# A Helical Minibinder against Bacterial Endonuclease V

The target was endonuclease V, a bacterial DNA repair enzyme.

Target sequence: MILAFDAHYQDTGSRLVAAIFQDWTDAEASTLKTWTFGPAADYAPGQFYLRELPLITAALADFDLAELKAIVVDGYVYLNDQGRLGLGGHLYNELDGKIPVIGIAKSYFRDTNAEAVLRGESKKPLYVTSLGMPQAEAAAHLRSMAGPYRMPDILAAVDRGAKG

Starting binder, 63 residues: QLKKLSLAEREDIIINAIRKIFNELLKEILQSGGKNSSRLAYEVFDEKREAKREVREEFERLQ

This is the structural model for those sequences.
Amino acid sequence: MILAFDAHYQDTGSRLVAAIFQDWTDAEASTLKTWTFGPAADYAPGQFYLRELPLITAALADFDLAELKAIVVDGYVYLNDQGRLGLGGHLYNELDGKIPVIGIAKSYFRDTNAEAVLRGESKKPLYVTSLGMPQAEAAAHLRSMAGPYRMPDILAAVDRGAKG
Amino acid sequence: QLKKLSLAEREDIIINAIRKIFNELLKEILQSGGKNSSRLAYEVFDEKREAKREVREEFERLQ
């Protein structure tokens, strides 16, 4: 199975949502799963990626990791060509490199060598980075995902679920 | 049945068990929302990494 995560943060708590799906071309997720956590305000300063990493790591306790084909996160796996890690890179390392992690970001970040993917009729690409899977393969998967718009339908559903 | 597994396979089983235990603890801490949950979450990450490191070092010595 494949998981795609997104989170939403409020003063009263944090919500994490995962889409669970089998194939990259699936029209919709088999399941949307939600976790509610306490407020994130007490995390260490200066390491803001750690706001989401503990939530995803905790949620993965509910899954058999041997059944996972890949994990999709919002943002970057790496932040430059010098080995600086983003959220997805830290997640990949917490999983001991056993599960491919794909980062899909809405905004350009210089020096990442991310692959730009145009979908639908949008002029704004999505930016793909990955570990445990070739980046061109990850980009091909994103391109193949269902939906007529910039965001694949499954990822749009996760974003709506997190904000909900 | 462990005696029929390679050293790498045995190491992987132990590392996966450590990960599962610590990730369950992390989930309980973060769902509690207590005043110290951020600090405790960092401690869980640090302890998980240290426990895995110790296991890997032991298996390295066995090779």

The site centered on a largely nonpolar helical stretch of the target, from Leu50 to Leu65. Beside it lay Phe37 on a strand and a charged patch of Glu94, Asp96 and Lys98, and the binder addressed this surface with two helices.

All structures and effects on binding were computed, not measured. Each design was made from the best one so far, called the template. Mutated residues belong to the binder, and the partners they contact to the target.

## Gln31 to Glu and Arg56 to Lys

Gln31 lay against the target's Phe37, and Arg56 formed a salt bridge with its Asp96. The variant showed a predicted loss in affinity. Both contacts survived, so they did not explain the decline.

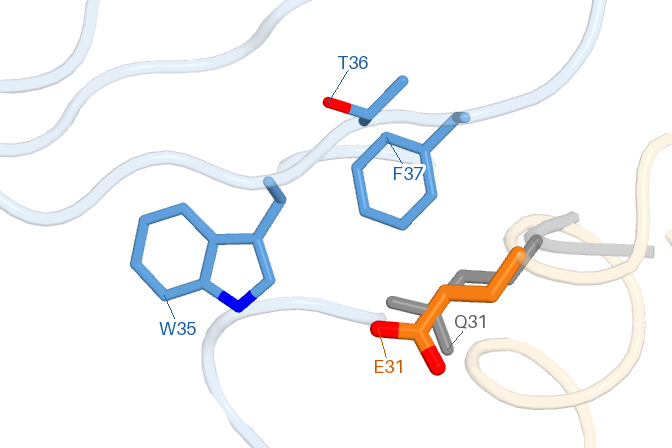
Gln31 to Glu near target Trp35, Thr36 and Phe37, with the old side chain gray, the new one orange and target residues blue. In every panel, a dashed line is a polar contact in that particular model; the discussion ignores those that don't recur across predictions.

## Lys27 to Arg, Gln31 to Glu and Phe45 to Tyr

Lys27 touched Ala58 and paired with Asp62, Gln31 met Phe37, and Phe45 covered Leu53, Pro54, Thr57 and Glu94. Computationally, this binder bound far less well than the template. It could not be placed reliably on the target, leaving the cause unresolved.

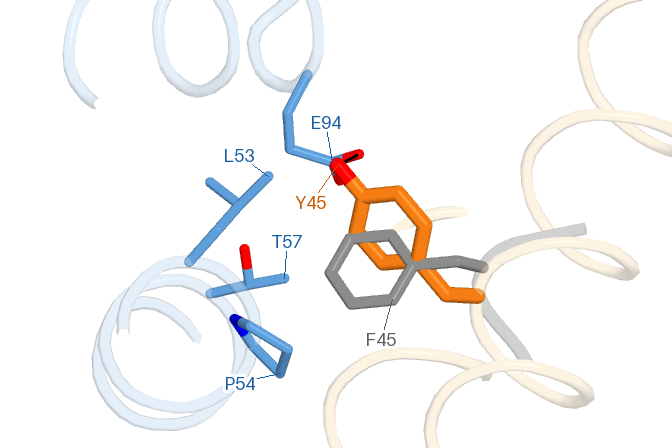
Phe45 to Tyr beside target Leu53, Pro54, Thr57 and Glu94.

## Arg19 to Val and Glu24 to Ala

Arg19 rested on Leu65 and bridged to Asp96, while Glu24 touched Ala61 near the like-charged Asp62. Predicted binding was a tie, and the template stayed. Both shorter residues only grazed the target. Perhaps removing a repulsion offset losing a salt bridge, or neither mattered much.

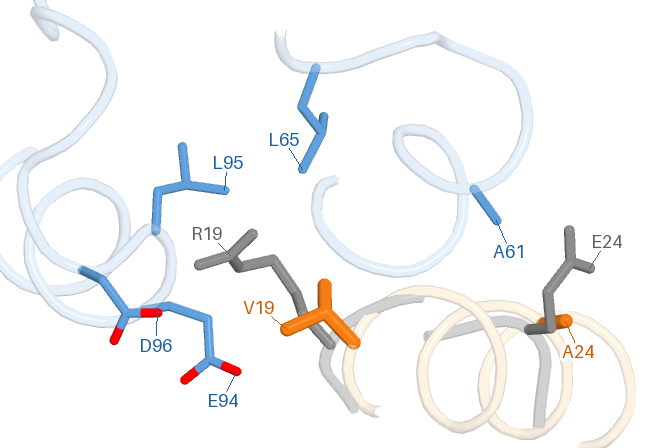
Arg19 to Val and Glu24 to Ala near target Ala61, Leu65 and Asp96.

## Arg19 to Tyr, Glu24 to Trp and Arg49 to Asn

Besides the contacts of Arg19 and Glu24, this design altered the salt bridge from Arg49 to Glu94. It was expected to grip far more loosely than the template. Tyr19 met Leu95 and hydrogen-bonded to Asp96 and the backbone there, but Trp24 and Asn49 hardly reached the target. Giving up salt bridges to both Glu94 and Asp96 may have been too costly.

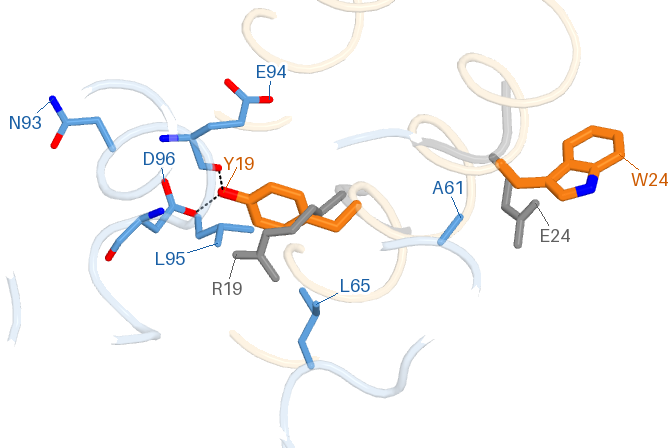
Arg19 to Tyr and Glu24 to Trp near target Ala61, Leu65, Glu94, Leu95 and Asp96.

## Gly33 to His and Lys52 to Tyr

Gly33, in the binder's loop, brushed the target's Gly38, and Lys52 lay against Asp96 in a salt bridge. The predicted loss in affinity was large, with no dependable binding arrangement. Tyrosine could not supply the charge, and histidine may have strained a loop suited to glycine.

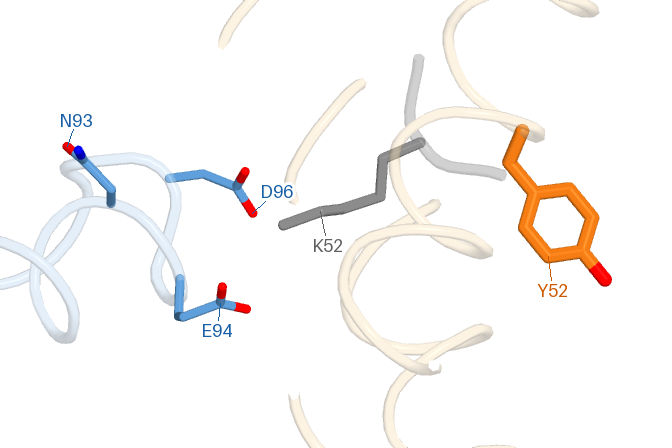
Lys52 to Tyr near target Asn93, Glu94 and Asp96, with the variant laid onto the template's pose.

## Lys27 to Leu and Tyr42 to Trp

Lys27 met Ala58 and Asp62, and Tyr42 rested on the target's Tyr43 and Leu50. Computationally, the variant bound comparably to the template and was not kept. Leu27 touched Phe37, Ala58 and Ala61, while Trp42 added Pro54. Extra nonpolar contact may have compensated for the lost salt bridge.

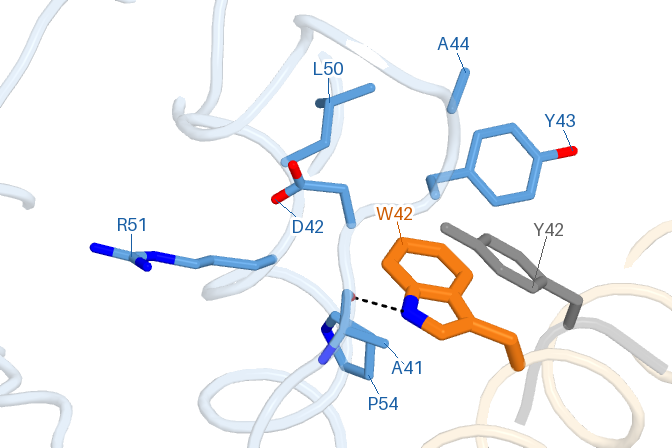
Tyr42 to Trp beside target Tyr43, Leu50 and Pro54.

## Leu26 to Met, Tyr42 to Asp and Lys52 to Val

Leu26 sat on Pro54, Thr57 and Ala58, Tyr42 on Tyr43 and Leu50, and Lys52 on Asp96. In predicted binding the template held a wide advantage, and the variant's placement was uncertain. A carboxylate facing nonpolar residues and the removal of lysine's charge were both plausible causes.

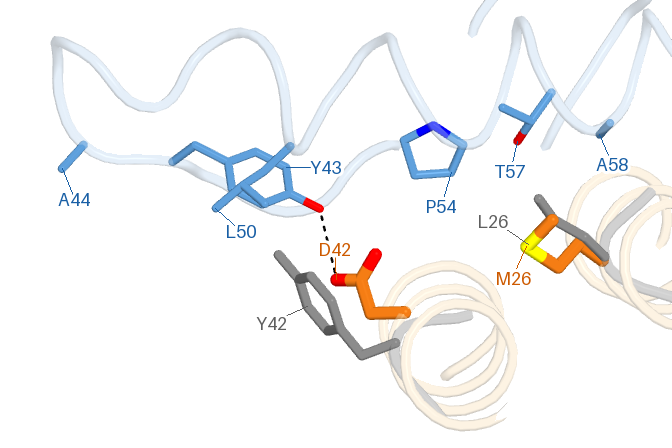
Tyr42 to Asp and Leu26 to Met near target Tyr43, Leu50, Pro54, Thr57 and Ala58.

## Glu24 to Lys and Leu26 to Ile

Glu24 lay by Ala61 and Asp62, and Leu26 against Pro54, Thr57 and Ala58. The modelled grip was looser than the template's. Lys24 formed no salt bridge with Asp62, and Ile26 only skimmed leucine's partners. The binder's Ser38 and Lys52 gained contacts, apparently without making up the difference.

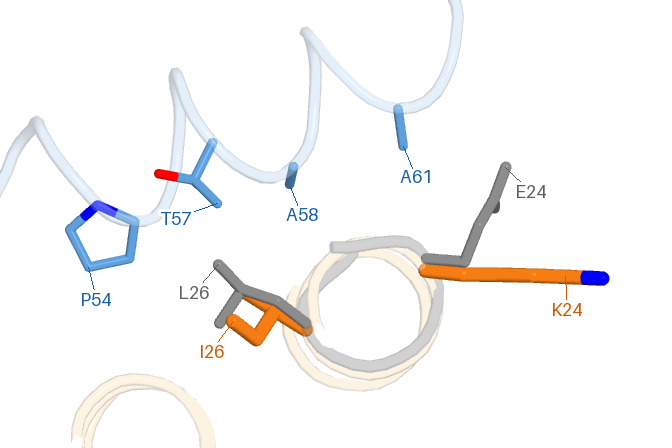
Leu26 to Ile and Glu24 to Lys near target Pro54, Thr57, Ala58 and Ala61.

## Arg19 to Lys and Leu30 to Tyr

Arg19 contacted Leu65 and Asp96. Leu30 nestled among Phe37, Pro54 and Leu55, its backbone hydrogen-bonded to that of the target's Gly38. Predicted affinity fell steeply, and no reliable complex emerged. Since valine had been tolerated at 19, crowding by Tyr30 seemed the likelier cause.

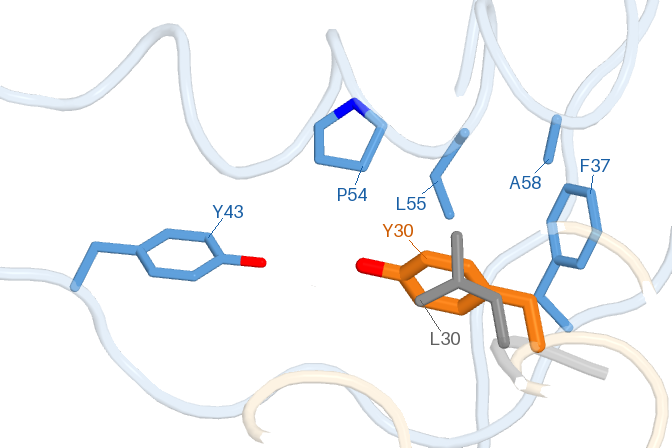
Leu30 to Tyr among target Phe37, Tyr43, Pro54, Leu55 and Ala58.

## Leu26 to Val, Tyr42 to Leu and Phe45 to Met

Leu26, Tyr42 and Phe45 together covered the target's Tyr43, its helix from Leu50 to Ala58, and Glu94. Computationally, the variant bound better, and it became the template. Val26 kept only Ala58, Leu42 added Pro54, and Met45 retained phenylalanine's partners, while the binder's Asn23 reached Thr57. Slimmer side chains may have let the helices seat better, though no single mutation could be credited.

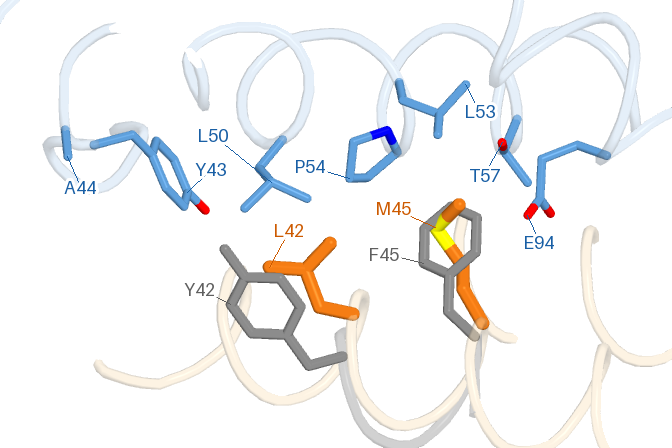
Phe45 to Met and Tyr42 to Leu near target Tyr43, Leu50, Leu53, Pro54, Thr57 and Glu94.

## Asn23 to Gln, Met45 to Tyr and Lys48 to Gln

Asn23 touched Thr57 and Ala61, Met45 spanned Leu53, Pro54, Thr57 and Glu94, and Lys48 paired with Glu94. Predicted binding favored the template. Gln23 added Leu60, and Tyr45 hydrogen-bonded to Thr57, Glu94 and the Leu53 backbone. However, the salt bridges from binder positions 48 and 49 disappeared, as did the backbone bond of Leu30, and these losses probably outweighed the gains.

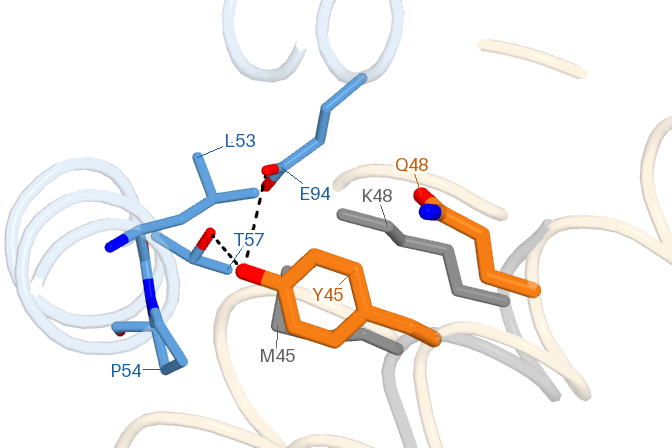
Met45 to Tyr and Lys48 to Gln beside target Leu53, Pro54, Thr57 and Glu94.

## Arg19 to Thr and Asn36 to Asp

Arg19 still met Leu65 and Asp96, whereas Asn36, in the loop, had no lasting target contact. The variant was expected to grip more tightly and became the template. Thr19 merely grazed Leu65, and Asp36 stayed off the target. The contacts did not explain the gain, but the salt bridge at 19 was evidently dispensable.

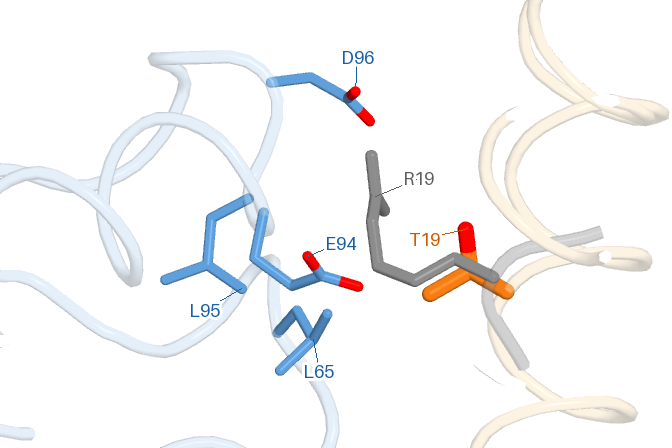
Arg19 to Thr near target Leu65, Glu94, Leu95 and Asp96.

## Leu30 to Asn and Gln31 to Arg

Leu30 sat among Phe37, Pro54 and Leu55, with Gln31 also against Phe37. The result was a large predicted loss in affinity and no trustworthy placement. Polar asparagine probably suited this nonpolar niche poorly, although Arg31 may have contributed.

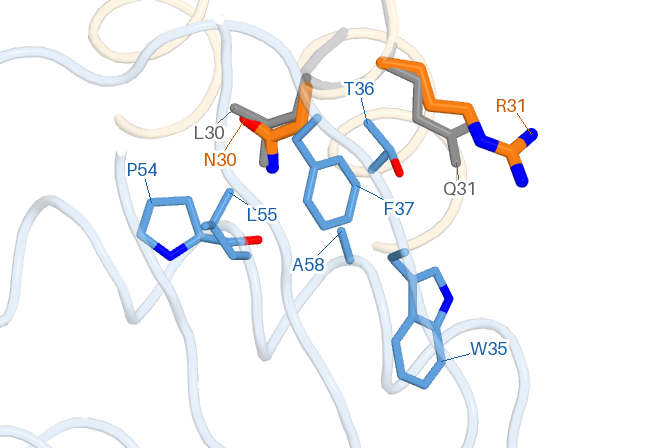
Leu30 to Asn and Gln31 to Arg near target Phe37, Pro54, Leu55 and Ala58.

## Ser38 to Asn, Ala41 to Phe and Leu42 to Arg

The binder's Ser38 skimmed the target loop at Pro39 to Ala41, its own Ala41 grazed Pro54, and Leu42 rested on Pro54. Computationally, the variant compared unfavorably with the template. Asn38 bonded to the target's Ala41 backbone and Phe41 met Pro54 and Thr57, but Arg42 only brushed Leu50. The binder's Met45 lost Leu53 and Pro54, suggesting that the added bulk had displaced it.

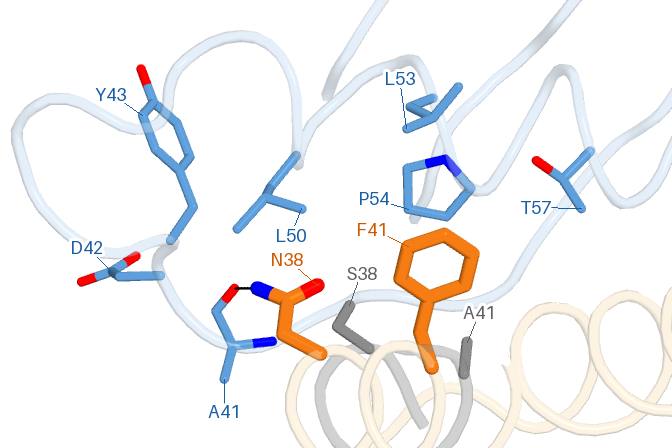
Ser38 to Asn and Ala41 to Phe near target Ala41, Leu53, Pro54 and Thr57.

## Ala8 to Pro and Asp12 to Glu

Ala8 had no stable partner, and Asp12 formed a salt bridge with Lys98. Predicted binding was level with the template, which was retained. Pro8 stayed clear of the target and Glu12 scarcely reached Lys98, so this peripheral bridge probably contributed little.

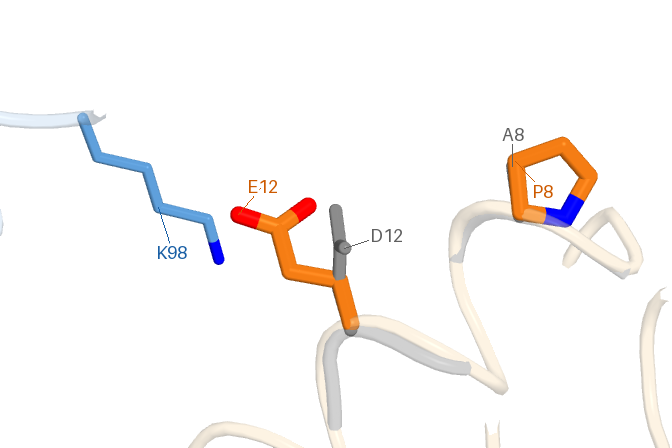
Asp12 to Glu and Ala8 to Pro, with target Lys98.

## Val26 to Leu, Leu42 to Tyr and Met45 to Phe

Val26 touched Ala58, Leu42 touched Pro54, and Met45 spanned Leu53, Pro54, Thr57 and Glu94. With the starting residues restored, the modelled grip was far looser. Leu26 and Tyr42 reached more partners and Phe45 matched methionine's, yet the binder's Asn23 lost Thr57. Fit apparently mattered more than breadth of contact.

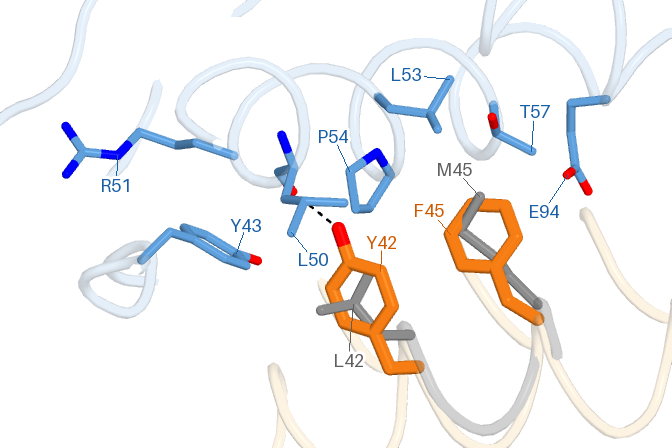
Met45 to Phe and Leu42 to Tyr near target Tyr43, Leu50, Leu53, Pro54, Thr57 and Glu94.

## Ile15 to Arg, Thr19 to Leu and Lys52 to Tyr

Ile15 grazed Asp96 and Thr19 grazed Leu65, while Lys52 paired with Asp96 and bonded to the Glu94 backbone. Predicted affinity dropped. Arg15 bridged to Asp96 and Leu19 met Leu65 and Leu95, but Tyr52 merely lay against Asp96. The binder also lost the backbone bond of Leu30 and the contact of Met45 with Thr57. A charge at 15 seemingly could not replace Lys52.

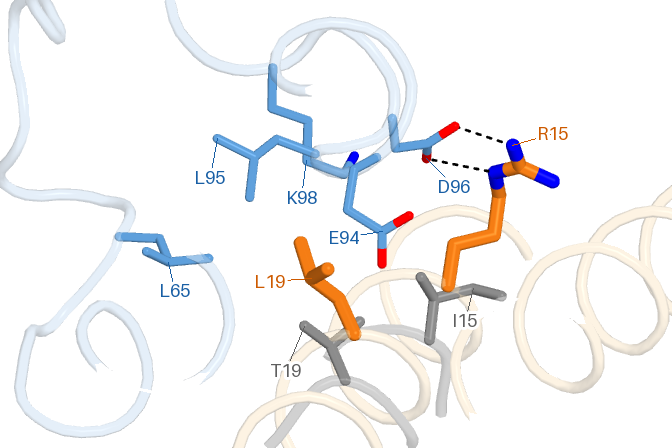
Thr19 to Leu and Ile15 to Arg near target Leu65, Leu95 and Asp96.

## What the target asked of a binder

The best design carried Arg19 to Thr, Leu26 to Val, Asn36 to Asp, Tyr42 to Leu and Phe45 to Met. It was predicted to bind far better than the starting binder, with a confidently modelled interface.

Final sequence: QLKKLSLAEREDIIINAITKIFNELVKEILQSGGKDSSRLALEVMDEKREAKREVREEFERLQ

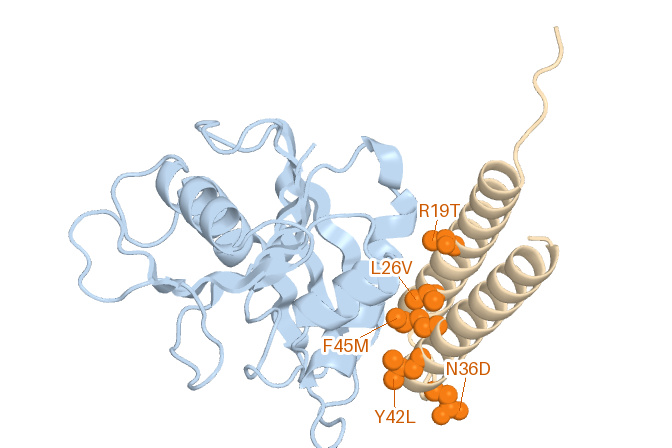
The final complex, with the target pale blue, the binder pale orange and the changed side chains as orange spheres.

Mutations were always tested in groups, so single-position preferences remained inferences. The predictions favored a nonpolar core of modest side chains: binder Leu30 among target Phe37, Pro54 and Leu55, Val26 on Ala58, Leu42 on Pro54, and Met45 across Leu53 to Thr57. Binder Asn23 and Gln31 bordered this core at Thr57 and Phe37. The predictions also favored positive residues at binder positions 48, 49, 52 and 56, facing target Glu94 and Asp96, and a small residue at 19. The salt bridges from binder positions 12 and 27 appeared expendable.

They disfavored designs that put tyrosine or asparagine at 30, a charge at 31 or 42, tyrosine at 45, or neutral residues at 48, 49 or 52. Larger side chains often added contacts without improving predicted binding.